Designing an antibody Fv against a bacterial phosphocarrier protein

The site on this phosphocarrier protein, from Gammaproteobacteria, poses a problem of mixed chemistry. Several acidic side chains and an arginine lie among small hydrophobic patches on a helix and neighbouring strands. A binder has to cover those patches while offering partners to the polar groups it takes out of water.

The target sequence is: MNRHSCTLLISNKRGLHARASASLASLAACFPCDIGLGPSPEQLCNAKNILEVMMLAASPGTELHLCAEGEQAAEAVSALQQLVNDRFNEDQDSPTKP

The starting Fv is: VH: QVQLQESGPGLVAPSQSLSITCTVSGFFLDSSRMNWVRQPPGKGLEWLGMISYDGGTTYNSALKSRLSISKDNSKSQVFLKMNSLHTDDTARYYCARRVLQSRLYWGQGTTVTVSS VL: DIVLTQSPASLSASVGETVTITCRASGNIGDELAWYQQKQGKSPQLLVYYADELMDGVPSRFSGSGSGTQYSLKINSLQPDDFGSYYCQHFDTDILTFGGGTKLEIK

Computed backbone of the complex, before any changes:
């Protein structure tokens, strides 16, 4: 099955601002599949385009649909889910905190 | 929000050329595959061709000799040109965006009548 | 090139009936088949993609099935809003192909 989807919860403090959007789009571009991201399955932008991802203007707490179709779609969804779950490596919540 | 708006001449004489513009907003043409589809009155849908992210084009093989698709990324416009018009080219012409391979997002379409 | 043959070309049915529209491909297209609904004067709207997957918001009385070269769209318990034209569509990387359409009219 060459198609996968999930729901992403944006939880980093700044949301999908320029640097987070760039990280997301750059990671998406590593995969050969089509990748869409948006507020509903009918309103998907190209997740590989930094400006389109920024235009979603997703704040913390926003749920977005992620859909991938083609080769490595499962890997793409898993990687993008992990990036979002890791809050784009932006926030100060280090697991090594005393 | 995503919008696609086709604008064309309305009425064109046979043997002339047709030019239709699709103006888009809410997305960028360097990240979308843009398609043209037409529908003659009371008839079905016919795919005409597409222009890819990087400007590469693919055309319906039956119409390829008369078609040209181009775009201007900075103006957010996609262009369809069709030469040597016949009355059979009378149709509603749609532009459509494709992000996922399985799905098209359609404009409203514009009607072109080819008549003397 | 793939050719899609839809049948029937037109169909009359009453509210509450169940109808089936078929689409036959000239070669094996696997699951790369979509169904569109078009109401008069409107742009086509995607109902089903990958042969049997419903778009969100499409009523469960619609179902797609098939693989290889033979595909069907079934509409259970027709509602007034279901009348219009239906198109199957094959999608691949660069090329799109539409079936000839089926006009579904109220009896």
């Amino acid at each position: 099955m060459n198609r996968h989807s999930c729901t992403l919860l944006i939880s980093n403090k700044r949301g999908l601002h320029a640097r987070a959007s760039a990280s997301l789009a750059s990671l998406a571009a590593c995969f050969p599949c089509d990748i869409g991201l948006g507020p509903s399955p009918e309103q998907l932008c190209n997740a590989k385009n930094i400006l389109e991802v920024m235009m979603l203007a997703a704040s913390p707490g926003t749920e977005l649909h992620l859909c991938a179709e083609g080769e490595q779609a499962a890997e793409a969804v898993s990687a993008l889910q992990q990036l979002v779950n890791d809050r784009f490596n932006e926030d100060q919540d280090s697991p090594t905190k005393p | 929000q995503v919008q696609l708006q086709e604008s064309g001449p309305g009425l064109v004489a046979p043997s002339q050329s047709l030019s239709i513009t699709c103006t888009v907003s809410g997305f960028f043409l360097d990240s979308s595959r843009m398609n043209w589809v037409r529908q003659p009155p009371g008839k079905g849908l016919e795919w005409l061709g597409m222009i890819s992210y990087d400007g590469g084009t693919t055309y319906n093989s039956a119409l390829k000799s008369r078609l040209s698709i181009s775009k201007d990324n900075s103006k957010s416009q996609v262009f369809l040109k069709m030469n040597s018009l016949h009355t059979d080219d009378t149709a509603r012409y749609y532009c459509a965006r494709r992000v996922l391979q399985s799905r098209l997002y359609w404009g409203q379409g514009t009607t072109v009548t080819v008549s003397s | 090139d793939i050719v899609l043959t839809q049948s029937p070309a037109s169909l009359s049915a009453s509210v509450g009936e169940t109808v089936t529209i078929t689409c036959r491909a000239s070669g094996n297209i696997g699951d790369e088949l979509a169904w569109y609904q078009q109401k008069q004067g409107k742009s086509p709207q995607l109902l089903v993609y990958y042969a049997d997957e419903l778009m969100d918001g499409v009523p469960s009385r619609f179902s797609g099935s098939g693989s290889g070269t033979q595909y069907s769209l079934k509409i259970n318990s027709l509602q007034p809003d279901d009348f219009g034209s239906y198109y199957c569509q094959h999608f691949d990387t660069d090329i799109l192909t539409f079936g000839g359409g089926t006009k579904l009219e109220i009896k």

All structures and binding outcomes here are computed predictions, and none comes from an assay. Residues are numbered sequentially along each chain, without an antibody numbering scheme. Binder residues carry the label VH or VL, and unlabelled residues belong to the target.

In the starting model, CDR-H1 lies against the helix, with VH Phe28 resting on Leu51, Glu52 and Met55. In CDR-H3, VH Leu100 sits on the strands among Asp34, Ile35, Leu44, Cys67 and Glu69. Three arginines, VH Arg33, VH Arg97 and VH Arg103, pair with Asp34, Glu52 and Glu69 respectively, while VL Asp31 and VL Glu53 pair with Arg3.

Trial 1 is VH S31N, which our model suggests hinders recognition of the target. VH Ser31 in CDR-H1 hydrogen bonds to Asn49 and Glu52, and through its backbone to Asn46. Asparagine keeps the Asn46 and Asn49 bonds and reaches the backbone of Lys48, but gives up Glu52. Nearby, VH Phe28 loses its hold on Glu52 and Met55. The larger side chain may shift the loop, gaining one bond at the expense of a neighbour's packing.

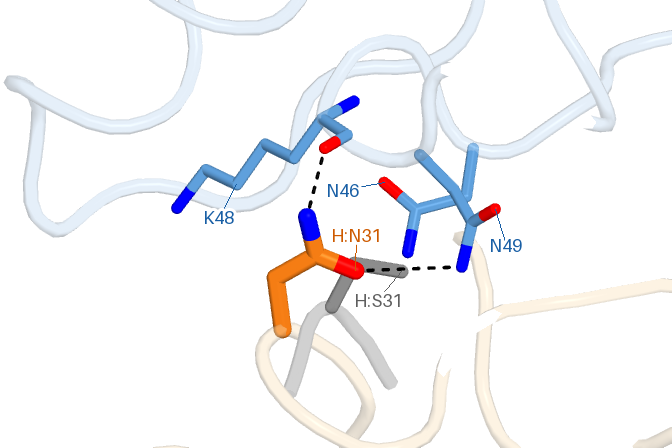
VH S31N near Asn46, Lys48 and Asn49, with the old binder laid onto the new pose; in the close-ups the old side chain is gray, the new one orange and the target's residues blue. Only one of the repeated predictions is pictured each time, with dashes for its possible hydrogen bonds; a bond that most other predictions lack is treated as absent in the text.

Trial 2 combines VH D30S/Y53E with VL E32K, and there is reason to expect much weaker binding. VH position 30 only grazes Asn49 before and after, and the other two positions have no steady contact in either form. Yet CDR-H3 loses contacts with Leu44, Asn46 and Glu69. A new glutamate could be unwelcome near this acidic surface, but the contacts do not identify a cause.

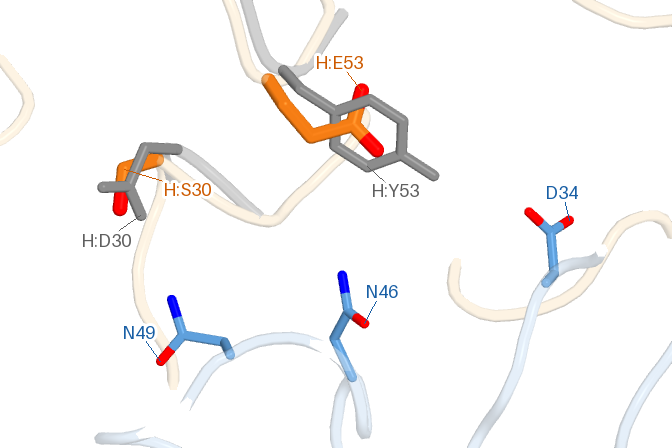
VH D30S/Y53E, shown with Asp34, Asn46 and Asn49.

For trial 3, let's talk about VH D30L. It is predicted to hurt binding badly. Although VH Asp30 hardly meets Asn49, replacing it with leucine leaves the model unable to place the binder with confidence. Direct contacts cannot account for this. The aspartate may help shape CDR-H1 or keep its edge solvated, roles that a hydrophobic side chain would fill poorly.

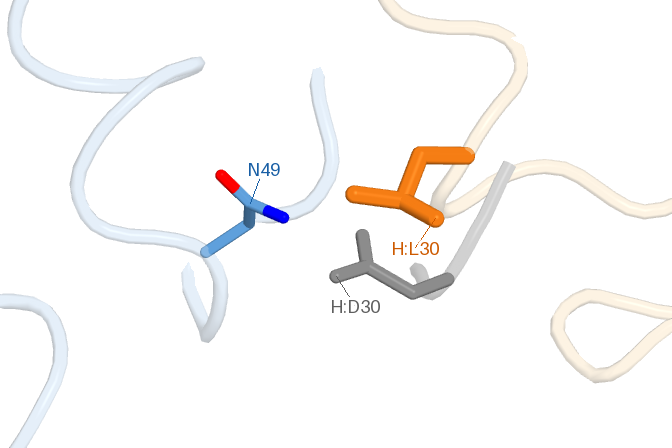
VH D30L, shown with Asn49.

In trial 4, adding VH F28Y/L100G should make binding far weaker. These positions cover the hydrophobic patches on the helix and strands, and the variant has no reliable pose. Tyrosine brings a hydroxyl to the first patch, while glycine strips the side chain from the second and loosens the loop. Losing the leucine looks costly, though the pair cannot be separated here.

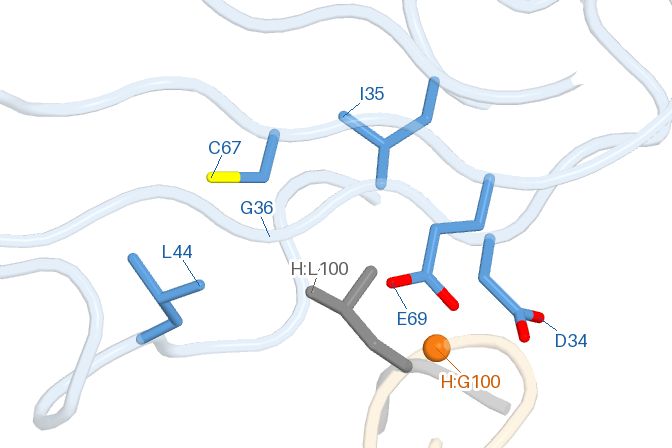
VH L100G, laid onto the earlier design's pose, with Asp34, Ile35, Gly36, Leu44, Cys67 and Glu69.

Trial 5 makes VH S31L/R97K, which our model suggests severely hinders recognition. No dependable pose emerges. Leucine cannot make the serine's side-chain hydrogen bonds. Lysine keeps the charge of VH Arg97 but lacks its broad guanidinium group, so it may struggle to engage both Glu52 and the Leu44 backbone. Either substitution could be responsible.

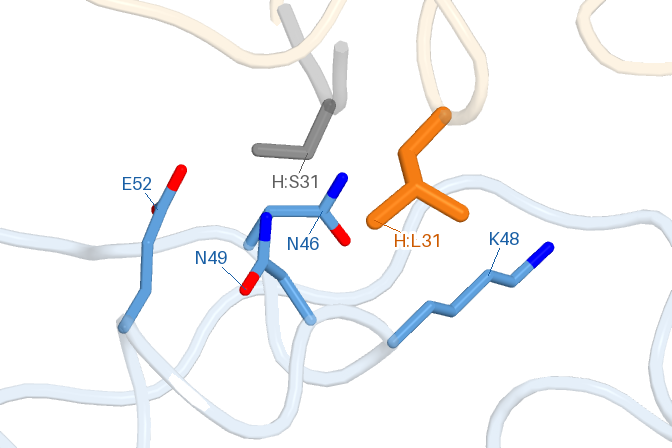
VH S31L, shown with Asn46, Lys48, Asn49 and Glu52.

Trial 6 is VH Y105V, and there is reason to expect weaker binding. VH Tyr105, at the end of CDR-H3, hydrogen bonds to the Pro41 backbone and lies against Glu42, whereas valine makes no lasting contact. That loss may matter, but valine also branches right beside the backbone, which could suit the base of the loop poorly.

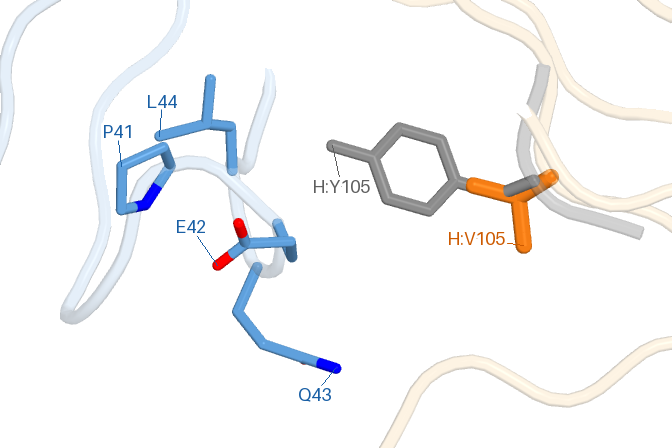
VH Y105V, shown with Pro41, Glu42, Gln43 and Leu44.

For trial 7, consider VH S31A with VL D31G/Y49D. The set is predicted to hurt binding greatly. VH Ala31 keeps the backbone bond to Asn46 but has no hydroxyl for Asn49 or Glu52. VL Gly31 gives up the salt bridge to Arg3, and the framework substitution to VL Asp49 removes a faint contact with Glu69. CDR-H3 also loses contacts with Leu44 and Glu69, and VH Arg103 ends up near the like charge of Arg3. The damage is too widespread to assign to one substitution.

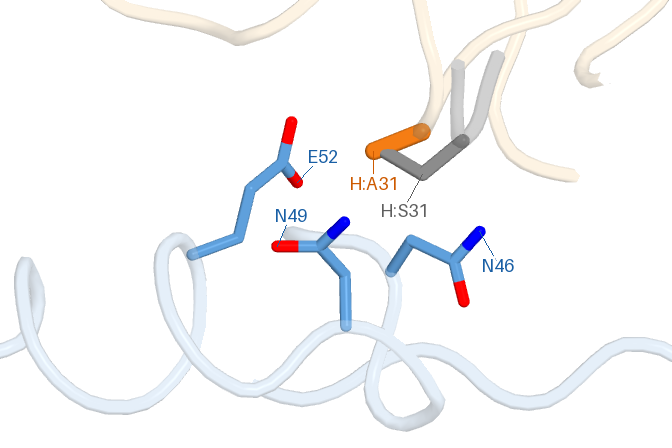
VH S31A, shown with Asn46, Asn49 and Glu52.

In trial 8, adding VH S32H/G56S and VL E32K should make binding tighter. VH Ser32 scarcely reaches Glu52, but histidine is long enough to pack against it and form a hydrogen bond. VH Ser31 and VH Arg97 lose their own links to that glutamate. Meanwhile VH Tyr53 gains a bond to Asp34, VH Val99 trades Asn46 for Leu44, and VH Gln101 settles against Glu69. The histidine is a plausible contributor, since the other two substituted positions make no steady contact, but it is not tested alone. All three carry forward into the best design so far.

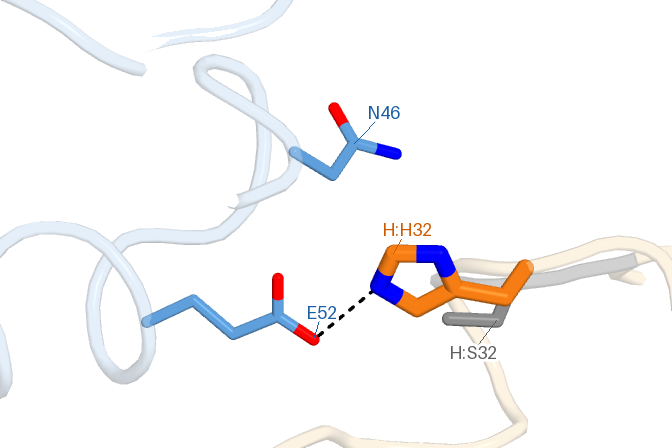
VH S32H, shown with Asn46 and Glu52.

Trial 9 makes VH R33K/Q101Y/R103H, which our model suggests strongly hinders recognition. VH Lys33 fails to keep the salt bridge to Asp34. VH Tyr101 still leans on Glu69 but loses the backbone bond to it. VH His103 holds the Pro41 backbone and packs against Pro41 and Glu42, yet forms no salt bridge to Glu69. VH Leu100 and VH Ser102 also lose contacts with Glu69. Together, the substitutions appear to leave two acidic groups short of partners.

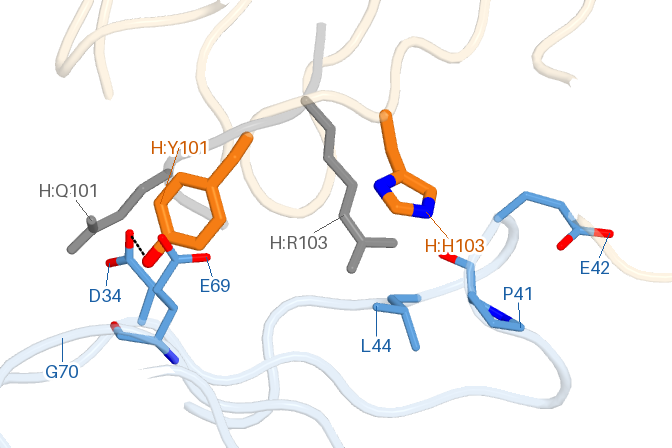
VH Q101Y/R103H, shown with Asp34, Pro41, Glu42, Leu44, Glu69 and Gly70.

Trial 10 is VH Y105L, and there is reason to expect stronger binding. In the best design so far, VH Tyr105 only brushes Pro41 and Glu42, and leucine has no steady contact at all. The gains lie elsewhere: VH Ser102 adds a backbone bond to Glu69, VL Glu53 packs against Arg3, and VL Met55 reaches Pro41. Leucine may support the loop better than the shorter valine, although trial 6 began from a different design. The substitution is kept.

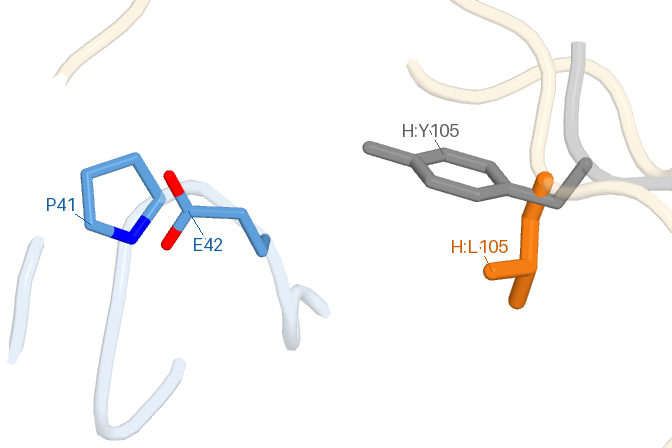
VH Y105L, shown with Pro41 and Glu42.

For trial 11, let's talk about VH R97P/L100T. The pair is predicted to hurt binding severely, and the model finds no convincing pose. Proline removes the side chain that bonds to the Leu44 backbone and constrains CDR-H3. Threonine is smaller and more polar than leucine, so it probably covers the strand patch less well. Their separate costs are unknown.

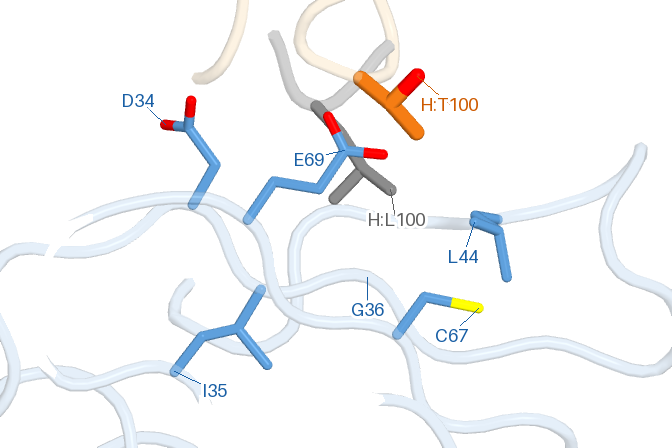
VH L100T, laid onto the earlier design's pose, with Asp34, Ile35, Gly36, Leu44, Cys67 and Glu69.

In trial 12, adding VL E53Q/D92S should make binding tighter. VL Glu53 in CDR-L2 packs against Arg3 and forms a salt bridge, while glutamine merely grazes it. VL position 92 in CDR-L3 has no steady contact either way, and VL Met55 loses Pro41. The contacts therefore do not explain the gain. Removing two negative charges may ease the approach to an acidic site, while VL Asp31 still pairs with Arg3. Both substitutions join the best design so far.

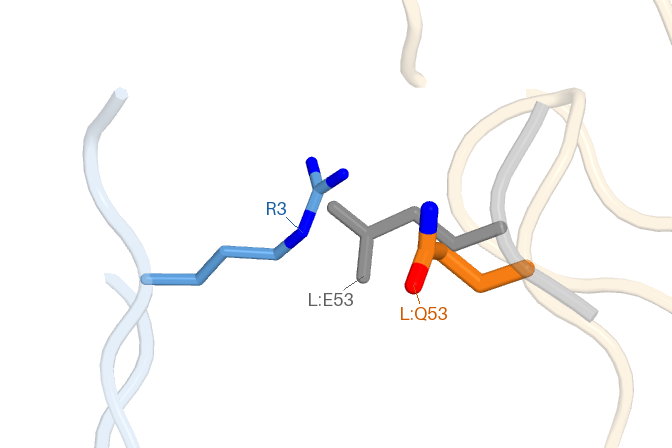
VL E53Q, shown with Arg3.

Trial 13 is VH S102A, which our model suggests hinders recognition. VH Ser102 in CDR-H3 bonds to Glu69 through both side chain and backbone, and alanine keeps neither link. VL Tyr50 also loses its bond to Glu69, VL Asp31 its salt bridge to Arg3, and VL Met55 its contact with Glu42. This one hydroxyl seems to help organize a network spanning both chains.

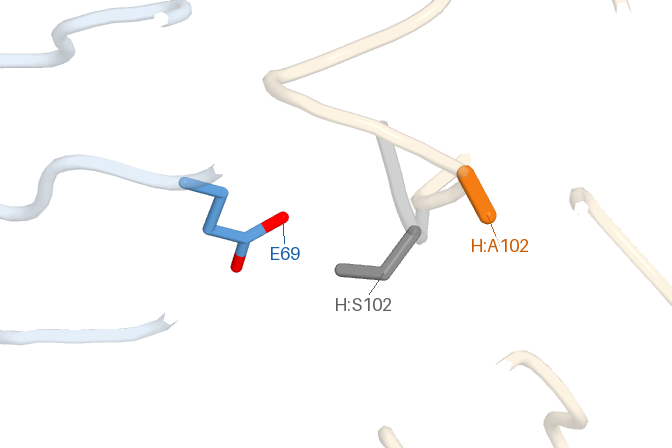
VH S102A, shown with Glu69.

Trial 14 combines VH F28H/D30F/R97H, and there is reason to expect much weaker binding. VH His28 keeps Leu51 and Glu52 but loses Met55, as might happen with a smaller, more polar ring. VH Phe30 gains packing against Asn49. VH His97 loses the bond to the Leu44 backbone, and VH Val99 also slips off Leu44. The new aromatic contact apparently cannot offset the other changes.

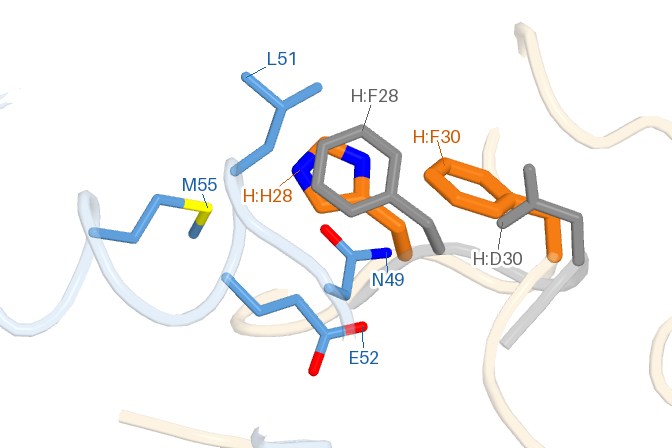
VH F28H/D30F, shown with Asn49, Leu51, Glu52 and Met55.

For trial 15, consider VH R33K/L100Y with VL D56K. The set is predicted to hurt binding greatly. Lysine at VH position 33 again misses Asp34. VH Tyr100 keeps Leu44, Cys67 and Glu69 but loses Asp34 and Ile35, suggesting that a flat ring fits less well than leucine. VH Arg103 also loses its salt bridge to Glu69. VL Lys56 removes a like charge near Glu42 without making a steady contact, and any benefit is hidden by the rest.

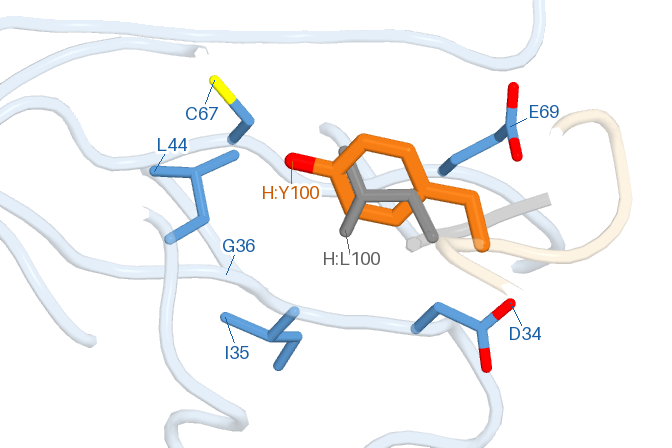
VH L100Y, shown with Asp34, Ile35, Gly36, Leu44, Cys67 and Glu69.

The best design overall comes from trial 12 and carries VH S32H/G56S/Y105L and VL E32K/E53Q/D92S. It has a confidently modelled interface and is predicted to bind far better than the start.

Its sequence is: VH: QVQLQESGPGLVAPSQSLSITCTVSGFFLDSHRMNWVRQPPGKGLEWLGMISYDGSTTYNSALKSRLSISKDNSKSQVFLKMNSLHTDDTARYYCARRVLQSRLLWGQGTTVTVSS VL: DIVLTQSPASLSASVGETVTITCRASGNIGDKLAWYQQKQGKSPQLLVYYADQLMDGVPSRFSGSGSGTQYSLKINSLQPDDFGSYYCQHFSTDILTFGGGTKLEIK

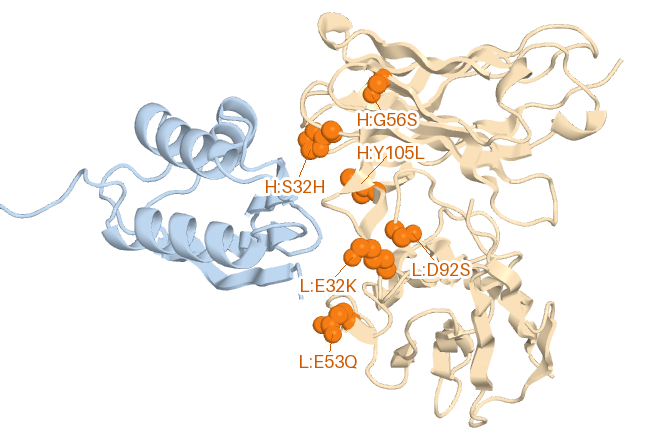
The whole final complex, with the target pale blue, the binder pale orange and the side chains that differ from the start as orange spheres.

For this target, the predictions favor two hydrophobic anchors: phenylalanine at VH 28 on Leu51 and Met55, and leucine at VH 100 among Ile35, Leu44 and Cys67. Around them, each acidic group wants suitable partners. VH Arg33 and VH Tyr53 serve Asp34, VH His32 serves Glu52, and VH Gln101, VH Ser102, VH Arg103 and VL Tyr50 surround Glu69. A small hydroxyl side chain at VH 31 suits Asn49, VH Arg97 holds the Leu44 backbone, and VL Asp31 pairs with Arg3. At the margins, the predictions favor aspartate at VH 30, leucine at VH 105 and, more tentatively, fewer acidic VL side chains.

They argue against enlarging VH Ser31, removing the hydroxyl of VH Ser102, or making VH 30 hydrophobic. Replacing the anchors or the three arginines also looks unfavorable, even with lysine for arginine, though that evidence comes only from combined substitutions.